User: My target is the carrier domain of the equisetin synthetase eqxS from Fusarium heterosporum.

Target sequence: AIIKESFIVRLRRVLAVGPDEVINEKVTLVEQGVDSLMAVEVRSWFIKELDVDIPVLKILGGMSVPDLVDECLDLL

Starting 80-residue minibinder: SELARLQAEAEYYARLLAGFSEEQLDALIEIVARRIGRMSEKYIRRAKRILKSPRDAADFAVASGVISPEVLEEAKRLVQ

Computed backbone of the complex, before any changes:
Amino acid sequence: AIIKESFIVRLRRVLAVGPDEVINEKVTLVEQGVDSLMAVEVRSWFIKELDVDIPVLKILGGMSVPDLVDECLDLL
Amino acid sequence: SELARLQAEAEYYARLLAGFSEEQLDALIEIVARRIGRMSEKYIRRAKRILKSPRDAADFAVASGVISPEVLEEAKRLVQ
Repeated sequence: AIIKESFIVRLRRVLAVGPDEVINEKVTLVEQGVDSLMAVEVRSWFIKELDVDIPVLKILGGMSVPDLVDECLDLL
Repeated sequence: SELARLQAEAEYYARLLAGFSEEQLDALIEIVARRIGRMSEKYIRRAKRILKSPRDAADFAVASGVISPEVLEEAKRLVQ
């Protein structure tokens, strides 16, 4: 729960979404608007904050927000 | 698998980019951005700020789908 909420705060900043826009946990990160540069930012966040390396190409390979959080938890 | 193959490609290019200067990496970022249609000054400045390591630049370039030995040589030429 803490990891997911923290990641959502960061993801909102990466995507530059407005305060009323809700992150859709049911779609892939690509469908949410994450591109290759943003995926590098996401990978960097997990390394810096949690010392977990989730590769860029995996992030872009169809992961949703909960998929990414689950992968992170598996690697801790 | 396709993910494993792309990961290996990113590792390969990261090794090649480890020999690049900061200026050469910046040139590569601009070339890749141009090839994917992202020519805005704002985007390119952001990309250069974020993509400081050879691994980050390789991930960006491979994920963008336009990396090749020719692109690497173009980046080297532009800095010389």

What is the site like?

Reply: It is mostly helical. The target offers hydrophobic side chains at Leu37, Val40, Val56 and Leu57, alongside polar Ser36 and charged Asp35, Glu41 and Arg43. All structures and binding effects here are computed predictions, with no experimental measurements behind them. Each round makes substitutions in the binder and is compared with the baseline, the best design so far.

User: Does Ser64Glu compromise binding relative to the starting design?

Reply: No, it is a predicted improvement and becomes the baseline. In binder helix 4, Ser64 hydrogen-bonds to target Ser36. Glutamate keeps that bond and also packs against the serine, so its longer reach may give a closer fit. Elsewhere, binder Gln7 shifts from target Pro55 to Leu57, and binder Ile50 from target Leu37 to Val40.

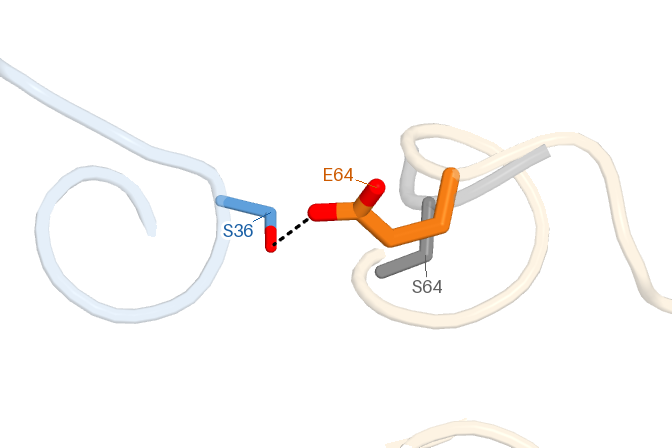
Ser64Glu beside target Ser36, with the old side chain gray, the new one orange and the target residue blue. These views use one predicted model apiece and draw its polar contacts as dashes; the discussion ignores those that don't recur across predictions.

User: Tell me plainly whether Phe60Val helps or harms binding.

Reply: It greatly harms predicted binding, so Phe60 stays. This helix 4 ring lies against target Ser36 and Leu37, whereas valine reaches only Ser36 and is probably too small to cover the leucine. Helix 1 also loses contacts: binder Leu3 leaves target Leu57 and Lys58, and binder Gln7 leaves Leu57.

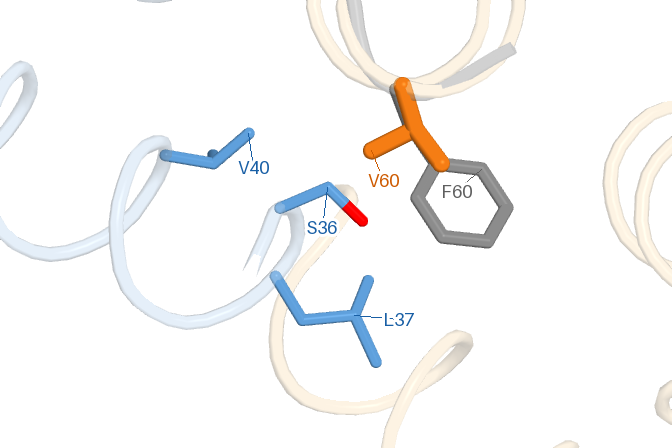
Phe60Val with target Ser36, Leu37 and Val40.

User: Is the Arg35Leu variant worth pursuing for binding?

Reply: No, it is predicted to bind far worse and is dropped. Neither side chain at this helix 2 position makes steady contact with the target, yet binder Leu3 and Gln7 again lose their hold around target Leu57. The effect may be indirect, through how the binder's helices sit together.

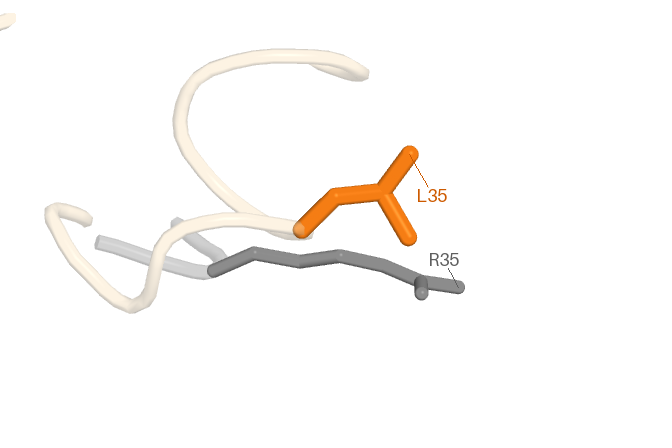
Arg35Leu, with no target residue close enough to draw.

User: Does the variant with Gln7Glu, Tyr43Arg, Arg55Glu and Glu64Ser bind less well than the baseline?

Reply: Yes, far less well in the prediction, so the baseline stands. There, binder Gln7 touches target Leu57, binder Tyr43 meets target Leu37, binder Arg55 pairs with target Asp53, and binder Glu64 bonds to target Ser36. The variant cannot be placed reliably, so its contacts are unknown. Putting a charge beside Leu37 could hurt, but no single substitution can be blamed.

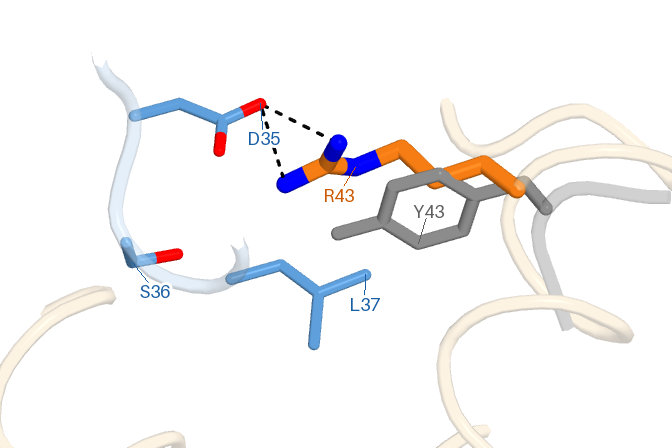
Tyr43Arg with target Asp35, Ser36 and Leu37.

User: Do Arg38Pro, Arg46Val, Arg55Met and Asp56Leu together compromise binding?

Reply: Yes, predicted binding suffers badly, and none is kept. Binder Arg38 only grazes target Asp35, but binder Arg46, Arg55 and Asp56 form salt bridges with target Glu41, Asp53 and Arg43, respectively. Nonpolar replacements cannot make those pairs, a plausible cause, although there is no dependable model of the new complex.

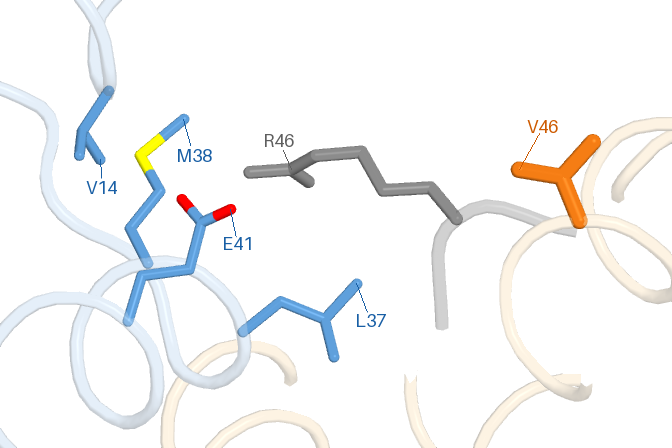
Arg46Val laid onto the earlier design's pose, with target Val14, Leu37, Met38 and Glu41.

User: Tell me plainly whether Glu41Pro in the binder helps or harms.

Reply: It harms predicted binding severely and is set aside. This helix 3 position has no stable target contact before or after, but binder Leu3 and Gln7 disengage from target Leu57. Proline restricts the backbone and might shift the helices in this sequence, though the contacts do not establish that.

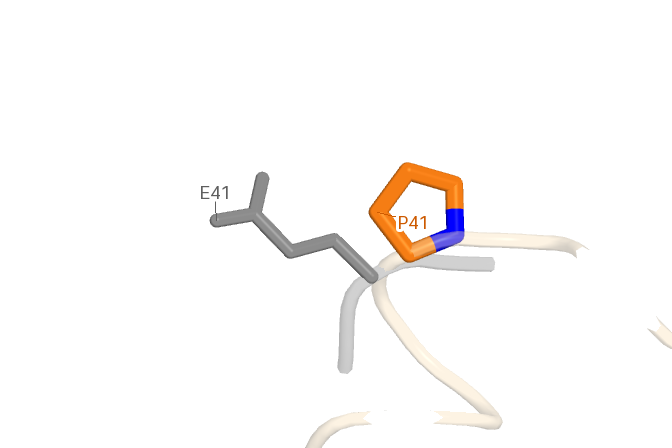
Binder substitution Glu41Pro, with no target residue in drawing range.

User: Is a variant with Gln7Lys, Arg55Glu, Phe60Gln and Glu64Ser worth pursuing?

Reply: No, it is expected to bind far worse, and the baseline holds. It replaces the binder's ring against target Leu37, reverses the charge facing target Asp53, shortens the side chain at target Ser36 and puts a charge where Gln7 meets target Leu57. Any of these could contribute, and how the variant docks is uncertain.

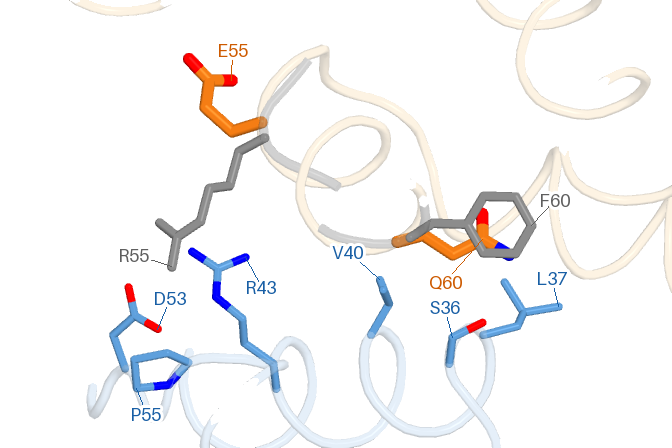
Phe60Gln and Arg55Glu with target Ser36, Leu37, Val40, Arg43 and Asp53.

User: Does the Ile31Val variant bind less well than the baseline?

Reply: No, it is predicted to bind about as well. Both residues stay off the interface in helix 2, and valine is just one carbon smaller, a trim the binder appears to tolerate. With no gain, Ile31 stays.

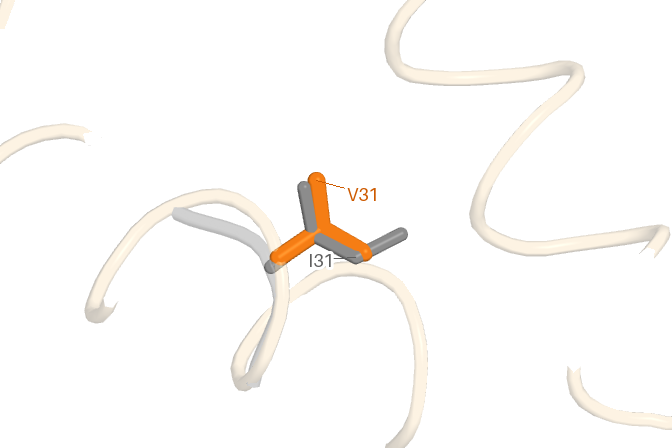
Ile31Val, with no target residue near enough to show.

User: Do Ala18Glu, Met39Glu, Glu41Pro and Lys48Arg compromise binding relative to the baseline?

Reply: No, they improve predicted binding, and all four join Glu64 in the new baseline. Binder position 18 is in helix 1, 39 in a loop, and 41 and 48 in helix 3. None steadily touches the target before or after. Binder Arg46 gains a salt bridge to target Asp35, but that also appears with Phe60Val, Arg35Leu and Glu41Pro alone, so it cannot explain the gain by itself. Since Glu41Pro hurts on its own, its effect is either altered or outweighed by its companions.

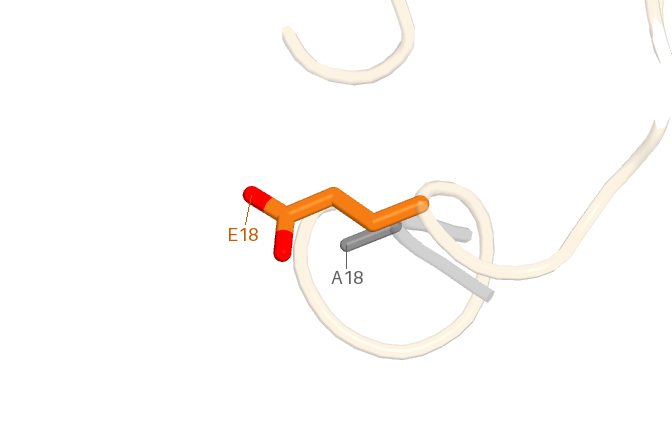
Ala18Glu, with no target residue close enough to draw.

User: Tell me plainly whether combining Ala47Leu, Arg55Lys, Phe60Gln and Glu64Asp helps or harms.

Reply: It does great harm to predicted binding and is discarded. In the baseline, binder Ala47 and Phe60 rest against target Leu37, binder Arg55 against target Arg43, and binder Glu64 against target Ser36. Leucine might crowd the patch, glutamine lacks the ring, and aspartate has less reach. Without a trustworthy pose, these remain guesses.

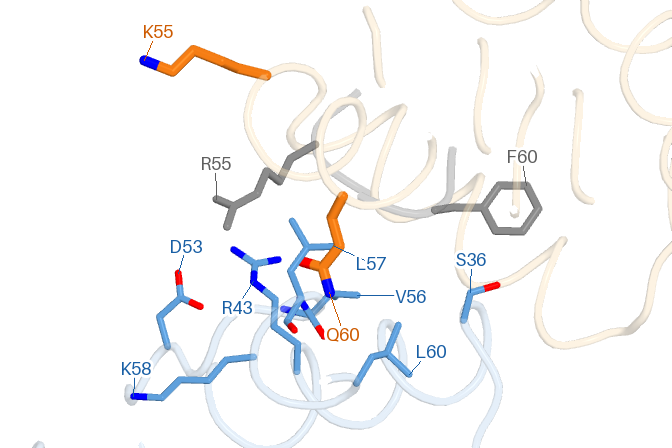
Arg55Lys and Phe60Gln laid onto the earlier design's pose, with target residues including Ser36, Arg43, Asp53 and Leu57.

User: Is the variant with Leu3Tyr, Leu6Arg, Arg55Ile and Phe60Met worth pursuing?

Reply: No, its computed binding is far worse, so nothing carries forward. Binder Leu3 sits against target Leu57 and Lys58, and binder Leu6 brushes Leu57. Changing these along with Phe60 may disturb both hydrophobic patches, while isoleucine replaces the arginine beside target Arg43. The variant's placement is too uncertain to reveal new contacts.

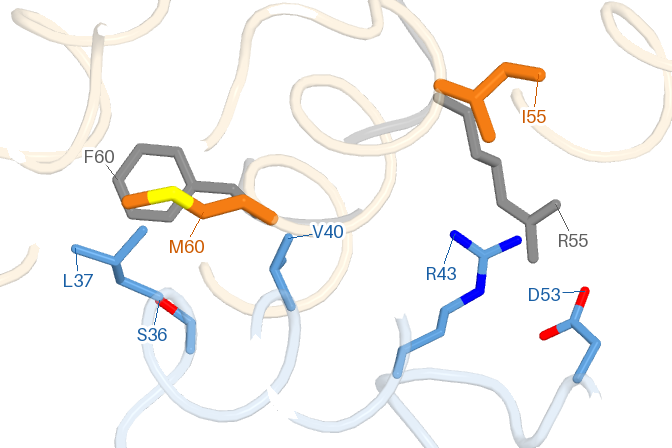
Phe60Met and Arg55Ile with target Ser36, Leu37, Val40, Arg43 and Asp53.

User: Does the variant with Ala27Arg, Ile36Met, Ile50Val and Arg55Glu bind less well?

Reply: Yes, it is modelled as much weaker and is not kept. Binder positions 27 and 36 in helix 2 remain off the interface. Val50 keeps isoleucine's contacts with target Val40 and Glu41 and adds Leu37. Glu55 removes a like-charge pairing with target Arg43, which sounds helpful, but makes no lasting contact itself. The helix 1 contacts around target Leu57 vanish too, which may outweigh a new salt bridge from binder Asp59 to target Arg43.

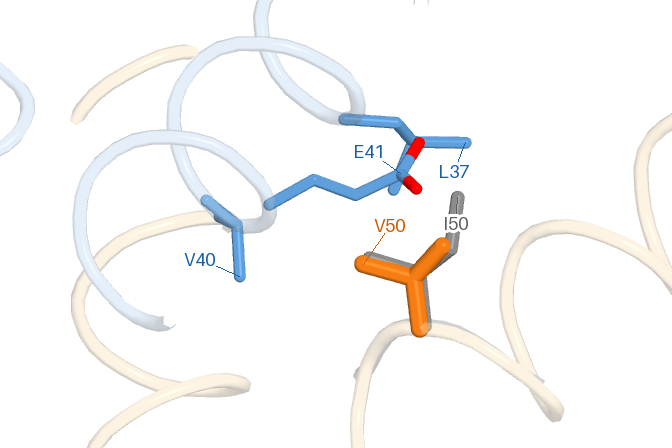
Ile50Val with target Leu37, Val40 and Glu41.

User: Does Leu51Tyr compromise binding relative to the baseline?

Reply: Yes, the predicted loss is large, so Leu51 stays. From a binder loop, it nestles against target Leu37 and Val40. Tyrosine holds neither contact, and binder Arg46 loses its bridge to target Asp35. The larger, polar-tipped ring probably fits this hydrophobic spot poorly.

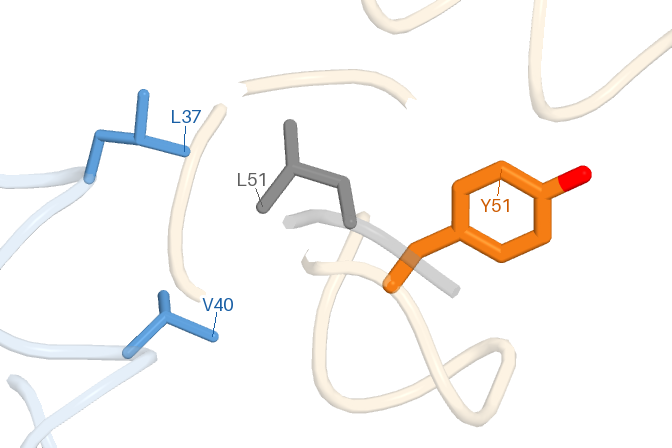
Leu51Tyr with target Leu37 and Val40.

User: Tell me plainly whether Gln24Glu helps or harms.

Reply: It sharply harms predicted binding, and Gln24 remains. Neither residue engages the target from this helix 2 position, and binder Arg38 even gains a salt bridge to target Asp35. The contacts do not explain this result.

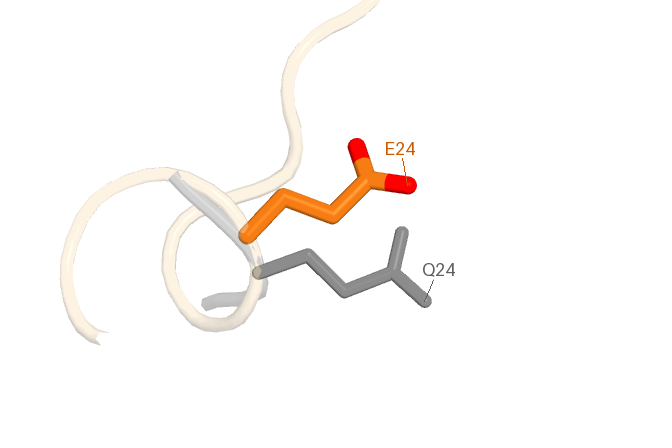
Gln24Glu, with no target residue in drawing range.

User: Is the Arg46Tyr variant worth pursuing for binding?

Reply: No, it is predicted to bind worse, so Arg46 stays. In helix 3, the arginine touches target Leu37 and forms a salt bridge with Asp35. Tyrosine keeps the leucine contact but trades the bridge for a hydrogen bond to target Glu41. A positive charge seems better suited to these acidic neighbors.

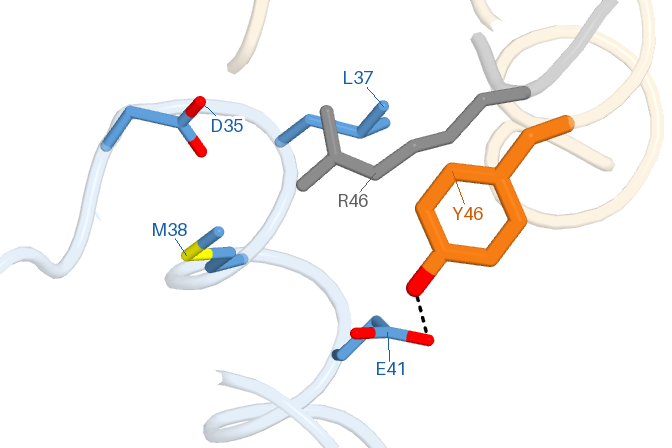
Arg46Tyr with target Asp35, Leu37, Met38 and Glu41.

User: Does the Glu23Ala variant bind less well than the baseline?

Reply: No, its predicted binding is about the same, and the baseline is unchanged. Neither side chain at this helix 2 position holds on to the target, so the charge appears dispensable for binding.

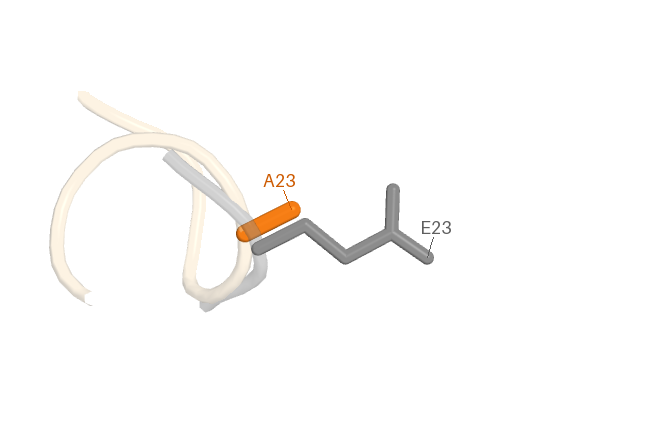
Glu23Ala, with no target residue near enough to show.

User: Which design is best overall?

Reply: The one carrying Ala18Glu, Met39Glu, Glu41Pro, Lys48Arg and Ser64Glu. It is predicted to bind far better than the start, with a confidently modelled interface.

Final sequence: SELARLQAEAEYYARLLEGFSEEQLDALIEIVARRIGRESPKYIRRARRILKSPRDAADFAVAEGVISPEVLEEAKRLVQ

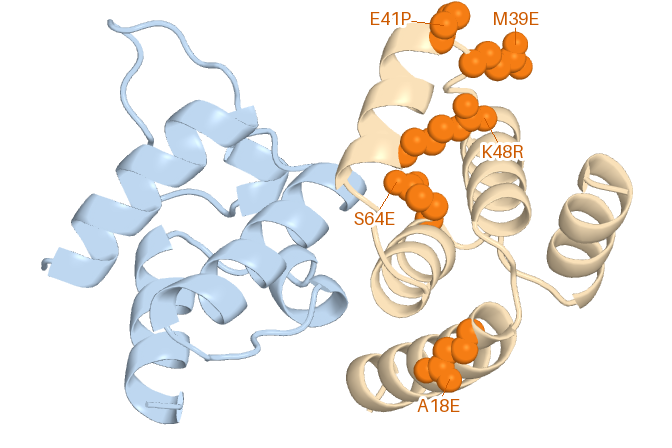
The final complex, with the target pale blue, the binder pale orange and side chains that differ from the start as orange spheres.

User: What does this target want from a binder?

Reply: The predictions favor snug hydrophobic cover over target Leu37 and Val40, supplied by binder Tyr43, Ala47, Ile50, Leu51 and Phe60. Single substitutions support phenylalanine over valine at 60 and leucine over tyrosine at 51. A second patch, around target Val56 and Leu57, meets binder Leu3, Gln7, Asp59 and Val62, and losing its helix 1 contacts repeatedly accompanies much weaker predicted binding.

Around these patches, the predictions favor glutamate at binder position 64 for target Ser36 and arginine at binder position 46 near target Asp35. Binder Asp56 pairs with target Arg43, and binder Arg55 lies against that same residue, though neither is tested alone.

They argue against replacing several interface residues at once, and against assuming that positions off the interface are free to change: Arg35Leu and Gln24Glu each carry a large predicted cost without steadily touching the target.